# A nanobody against a Burkholderiales DUF4160 protein

Let us begin with an arginine. It sat on a strand of our target, a DUF4160 domain-containing protein from Burkholderiales, offering a long stem for packing and a positive tip for pairing. The structures and outcomes here all came from computational prediction and were not tested experimentally.

The target sequence: MKPKIAWVILNMPAVLPPFRAWRIVIYPNDHRPPHVHVLGVEEHARFELLCDLARVKLYSQKGFTLQQLRQLAAYLTRHIGQLCQQWENIHG

The starting nanobody: EVQLVESGGGLVQAGGSLRLSCAASGSTDDILYMGWYRQAPGKQRVVVASILEGFPPEYSNSVKGRFTISRDNAKNTVYLQMNSLKPEDTAVYYCWLEDLYGERYWGQGTQVTVSS

Modelled complex:
């Protein structure tokens, strides 16, 4: 049986529908503070979930434009309740 | 960095109207949220109205149907139209912006006093 890196990545839980072509995931082995990863083919961003404030903030990114990051942040903020619940379900 | 200046506050009778303005200057390209908070004496600042990029404005329940937030991108200005004012709307009103990195910018505040 051949291990596949793509199989491992594809088994990461997606916590929202993709935004355009970008997957939104919470890794089960990540550390606090609460955050999500946004993954594209060439792109990666991490947004911290400020659950007490119902906000997100950009922690790090590669490959996104400023406009794309604003659109991502707005999408994540719109769903912050769901994201915070899923973080707690996974890490709580 | 972003600087905010509010104007348009004052004294008004109950049932009256005011329009607040907030002029933003500086680097506004990474702004995600904009809106208005208010703070009554001895209370915490609470949200009144906000605009999240790409979504319709949102309002607190206490002001829905009476207040309207709007934006003029050409002037880099956010407005709050306040109609049917009540004494309970008396507060210092603050313009507020938040960027992608969680940095918040506040204006100096403008007093609104609604007399009965």

With each chain numbered sequentially, that arginine was the target's R55. The nanobody's CDR3 met the strand running from R55 to L58, while CDR1 and CDR2 lay against a helical face bearing R70, A74 and R78. Each candidate was compared with the parent sequence, meaning the best design up to that point.

## CDR1 and CDR2 at the helical face

We started in CDR1 with I31->Y, and predicted binding went far down. The isoleucine had only grazed the target's R70, and with tyrosine no reliable complex emerged. Perhaps the ring was too bulky, though such a light contact explained little.

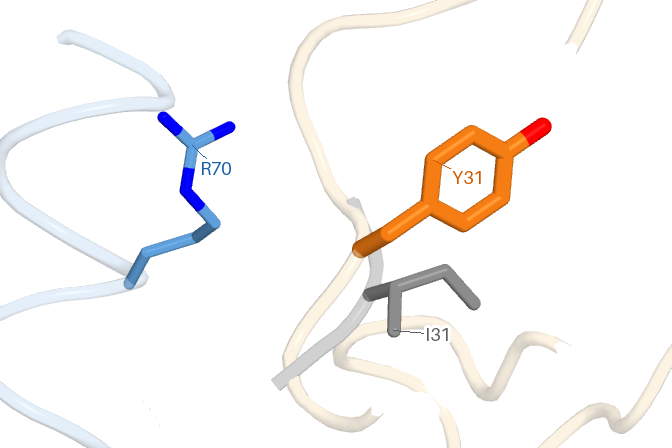
I31->Y beside the target's R70, with the old side chain gray, the new one orange and target residues blue. Here and below, any dashes link polar atoms that lie close in one sampled model; the description keeps to bonds found in a majority of the models.

Variant Y33->D behaved in the model as a severely compromised binder. This CDR1 tyrosine had rested against the target's R55 and T77, and aspartate left the pose uncertain. A short acid apparently could not replace the ring, even near an arginine.

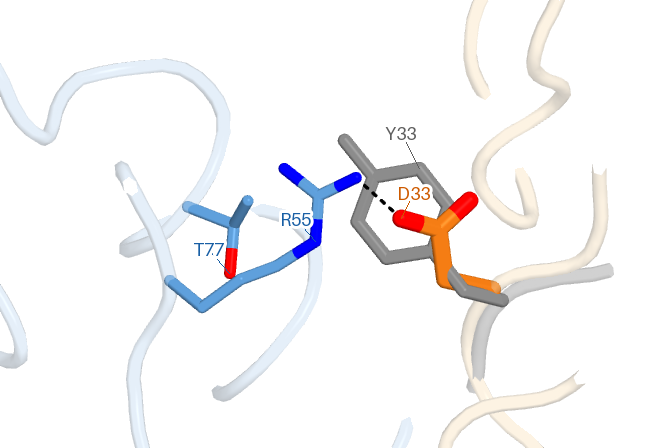
Y33->D with the target's R55 and T77.

The binder with D30->H, F55->R and E98->L was expected to bind far less avidly than the parent sequence, and had no dependable pose. Its D30 had brushed the target's L66 and R70, its F55 had covered A74, Y75 and R78, and its E98 had formed a salt bridge with R55. Adding positive charge and removing acids plausibly clashed with this arginine-rich site, but no mutation could be singled out.

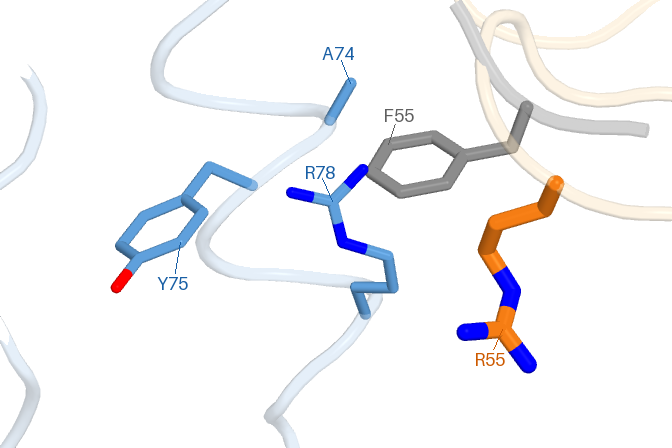
F55->R with the target's A74, Y75 and R78.

With L32->T in CDR1, computed binding fell steeply and no clear pose remained. Leucine had packed against the target's R70, A73 and A74. Alanines leave room for a neighbor's side chain, and threonine was probably too short and polar to fill it.

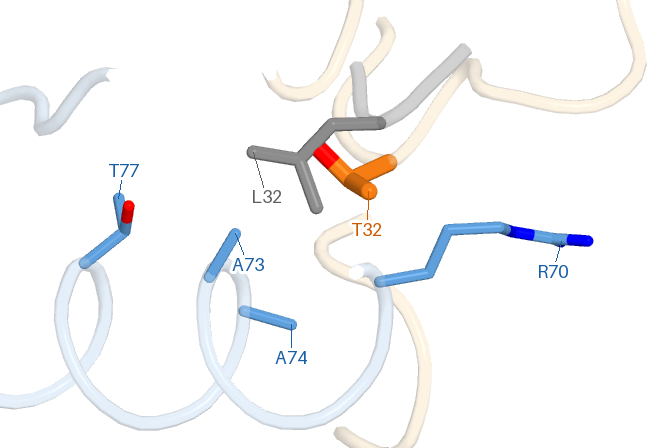
L32->T with the target's R70, A73, A74 and T77.

Variant F55->S, in CDR2, came out as an improved binder in the prediction and became the parent sequence. The ring's packing against the target's A74, Y75 and R78 gave way to a faint touch on R78, and the binder's E58 lost its salt bridge to that arginine. These losses did not explain the gain.

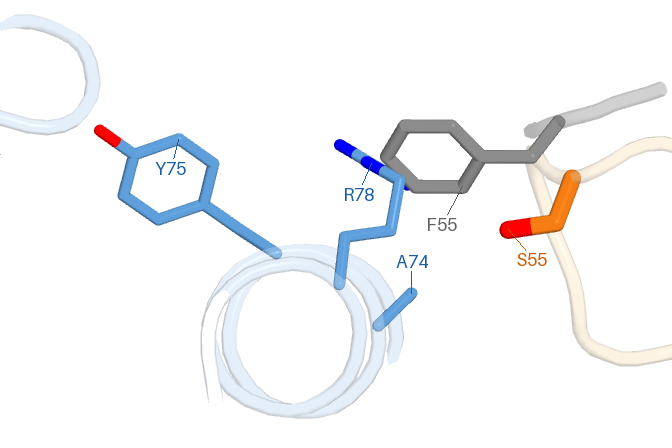
F55->S with the target's A74, Y75 and R78.

## CDR3 along the strand

The binder with L100->D was predicted to bind much less avidly, with no convincing pose. The leucine had joined both parts of the site, its backbone hydrogen-bonding to that of the target's L58 and its side chain packing against L69 and R70. A charge was probably costly in that greasy spot.

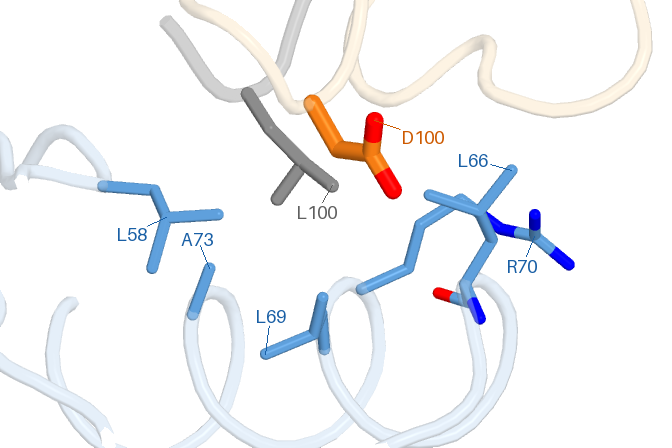
L100->D overlaid on the parent's pose, with the target's L58, L66, L69, R70 and A73.

Next came D30->T, G102->A and R104->D together: predicted binding went up, and all three were carried forward. The binder's T30 and A102 turned glancing contacts into packing on the target's L66 and K57, respectively, and its D29 also settled against L66. Position 104 no longer held a positive charge near the target's R55, although the aspartate had no steady partner. Better packing and less repulsion may both have contributed.

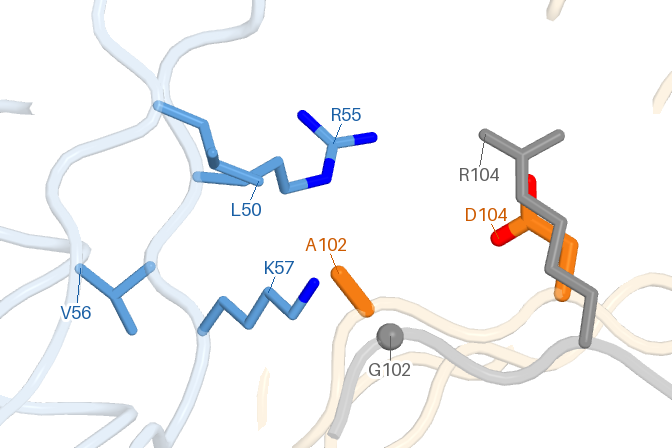
G102->A and R104->D with the target's L50, R55, V56 and K57.

The variant combining G54->Y, W96->L and Y101->E was modelled as a far poorer binder, without a trustworthy pose. In the parent sequence, G54 and W96 had only skimmed the target's R78 and R55, respectively, while Y101 had packed on L58. Putting a charge against that leucine was one possible cause among three.

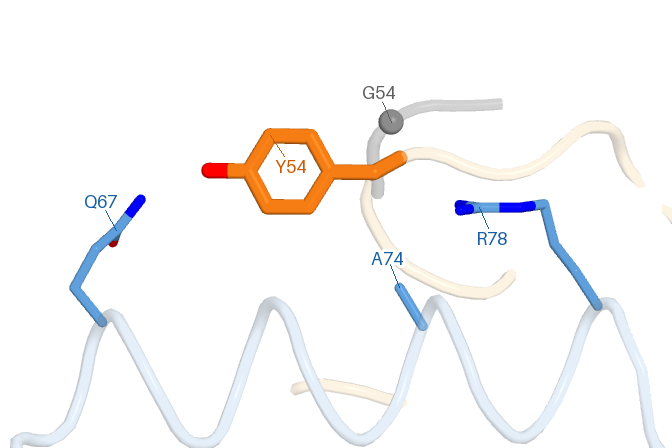
G54->Y with the target's Q67, A74 and R78.

The binder with E98->G was expected to bind more avidly, and took over as the parent sequence. It gave up the glutamate's packing and salt bridge with the target's R55, and its Y33 stopped packing there too. However, its D104 now formed a salt bridge with that arginine. Removing one acid may have let the other take a more comfortable position.

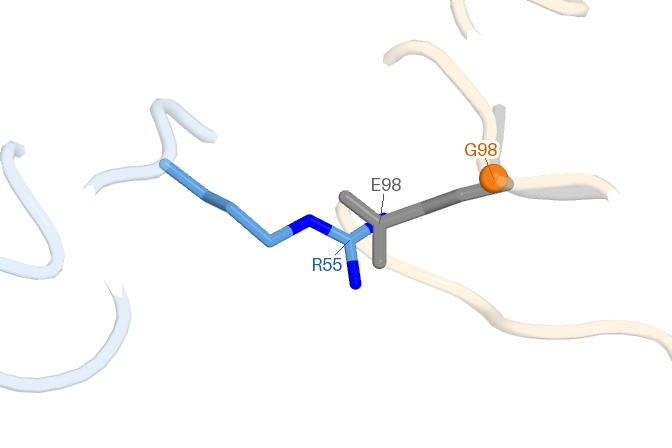
E98->G beside the target's R55.

With Y101->F, predicted binding stayed put, and tyrosine was retained. Both rings packed against the target's L58, suggesting that the hydroxyl added little.

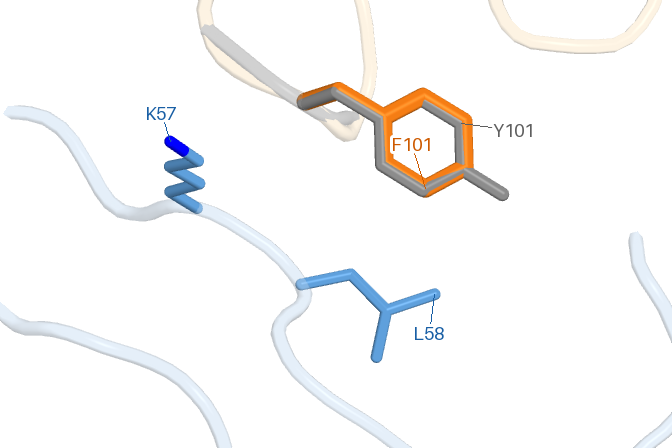
Y101->F with the target's K57 and L58.

## Contacts across the helix and strand

Variant L52->P, S55->P and Y101->H behaved computationally as a badly compromised binder. In CDR2, P52 kept leucine's contact with the target's T77 but lost A74, while P55 packed on A74, T77 and R78 in place of a hydrogen bond that serine had by then formed to R78. H101 only grazed the target's K57 and L58. The binder's I31 and Y33 gained hydrogen bonds, but its E53 and L100 stopped packing on R70. The new contacts evidently did not offset the combined disruption.

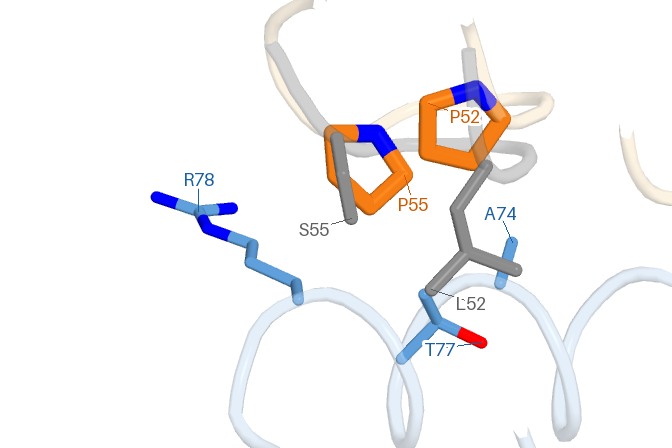
L52->P and S55->P with the target's A74, T77 and R78, the old binder overlaid on the new pose.

The binder with Y101->P alone was predicted to bind far less avidly, and no credible pose was found. Proline removed the aromatic ring from the target's L58 and may also have distorted the backbone beside the binder's hydrogen-bonded L100.

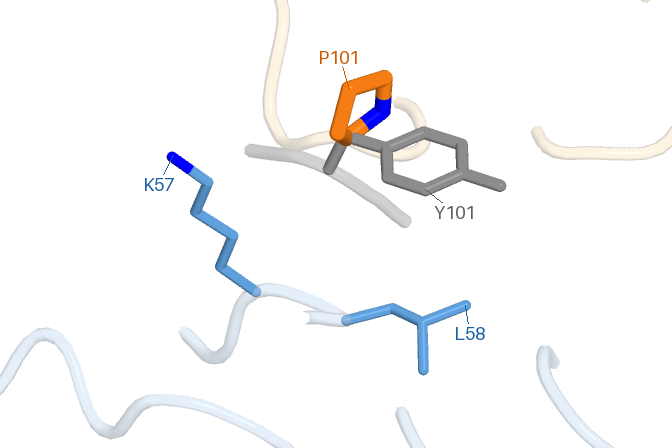
Y101->P overlaid on the parent's pose, with the target's K57 and L58.

With L32->F, Y33->H and E103->N, computed binding rose, giving a new parent sequence. F32 covered the target's R70, A73 and A74, where leucine had by then packed on only the first two. H33 made no steady contact, but the tyrosine's had already become faint. N103 replaced a light touch on the target's R55 with a backbone hydrogen bond. The binder's L52 and L100 also gained packing on R78 and L58, respectively. Fuller coverage of the helix plausibly helped, though the three mutations were never separated.

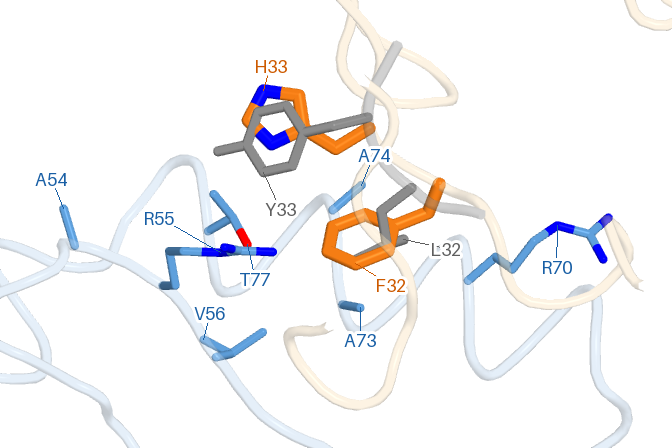
L32->F and Y33->H with the target's A54, R55, V56, R70, A73, A74 and T77.

## Around the target's R55

The variant carrying D99->E, Y101->L and N103->T was modelled as a much weaker binder. L101 still packed on the target's L58, but E99 lost a faint contact with R55, and T103 lost the backbone hydrogen bond to it. The binder's S55 also released the target's R78. Those missing hydrogen bonds may have mattered, but the cause could not be pinned to one mutation.

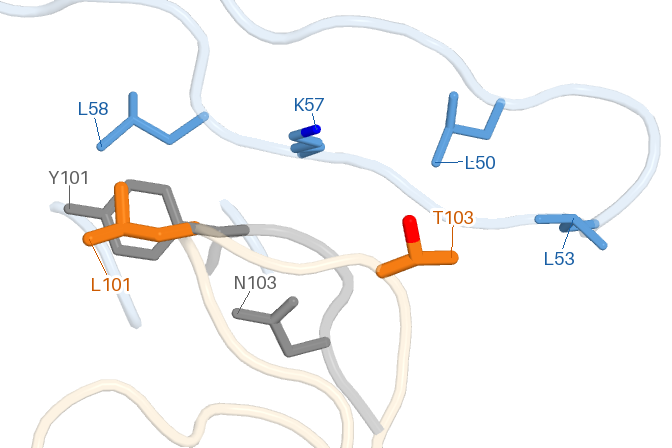
Y101->L and N103->T with the target's L50, L53, K57 and L58.

The binder with D104->S was expected to bind about as avidly as the parent sequence, so aspartate stayed. The salt bridge to the target's R55 became a hydrogen bond, while the binder's W96 packed on that arginine and its A102 added a backbone hydrogen bond to it. Neutral contacts seemed able to stand in for the charge.

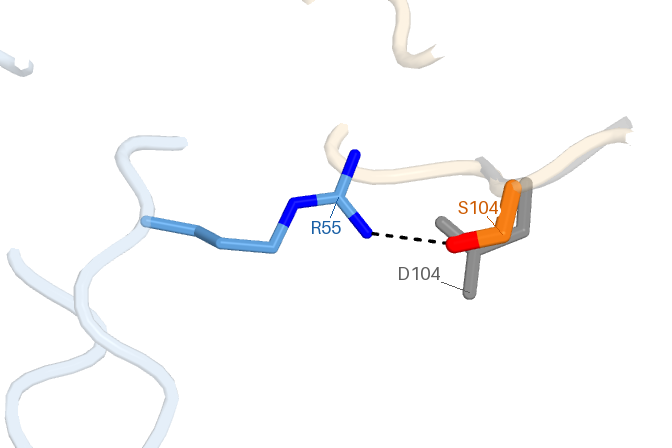
D104->S beside the target's R55.

With G98->D, predicted binding went down, and glycine was kept. Where glycine had hardly touched the target's R55, aspartate formed a salt bridge, and the binder's A102 gained a backbone hydrogen bond there too. The contacts alone did not explain the decline. As with glutamate earlier, an acid here may have competed with the binder's D104.

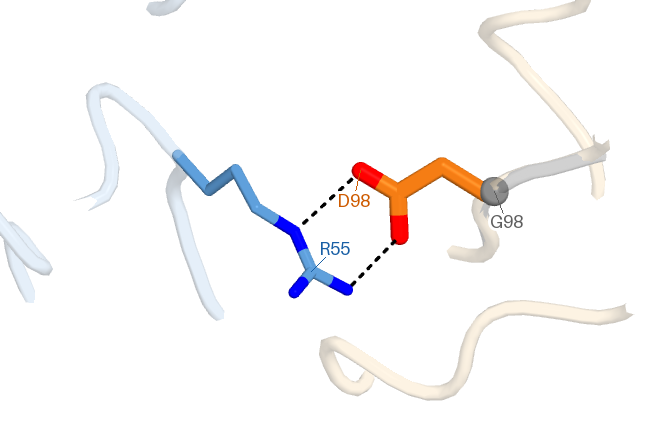
G98->D beside the target's R55.

## The whole interface

The best design carried D30->T, L32->F, Y33->H, F55->S, E98->G, G102->A, E103->N and R104->D. It was predicted to bind far better than the start, with a confidently modelled interface.

Its sequence: EVQLVESGGGLVQAGGSLRLSCAASGSTDTIFHMGWYRQAPGKQRVVVASILEGSPPEYSNSVKGRFTISRDNAKNTVYLQMNSLKPEDTAVYYCWLGDLYANDYWGQGTQVTVSS

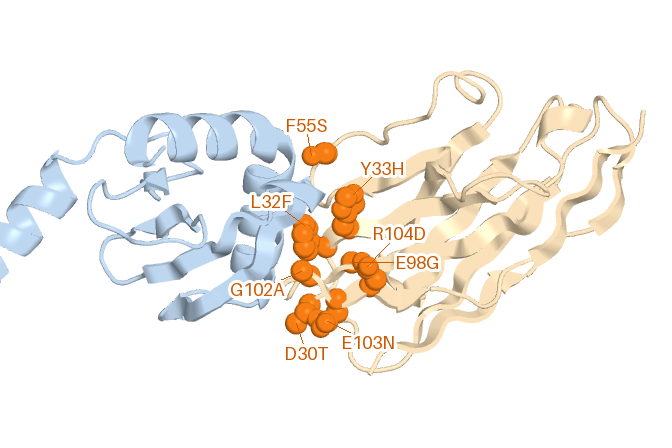
The final complex, with the target pale blue, the binder pale orange and side chains differing from the start as orange spheres.

So what did this target want? On the helical face, the predictions favored a large hydrophobe at binder position 32, over R70, A73 and A74, and a small serine at 55, beside R78. The binder's L52 supplied further packing, while its D29 and E53 held R70 through a backbone hydrogen bond and a salt bridge.

Along the strand, they favored leucine at binder position 100 and tyrosine or phenylalanine at 101, against the target's L58, with A102 resting on K57. Around the target's R55, they favored glycine at 98, a backbone hydrogen bond from N103, and either aspartate or serine at 104.

The predictions argued against tyrosine at binder position 31, threonine at 32, aspartate at 33 or 100, and proline at 101. They also discouraged an acid at 98 once 104 carried one, even when it formed a salt bridge of its own.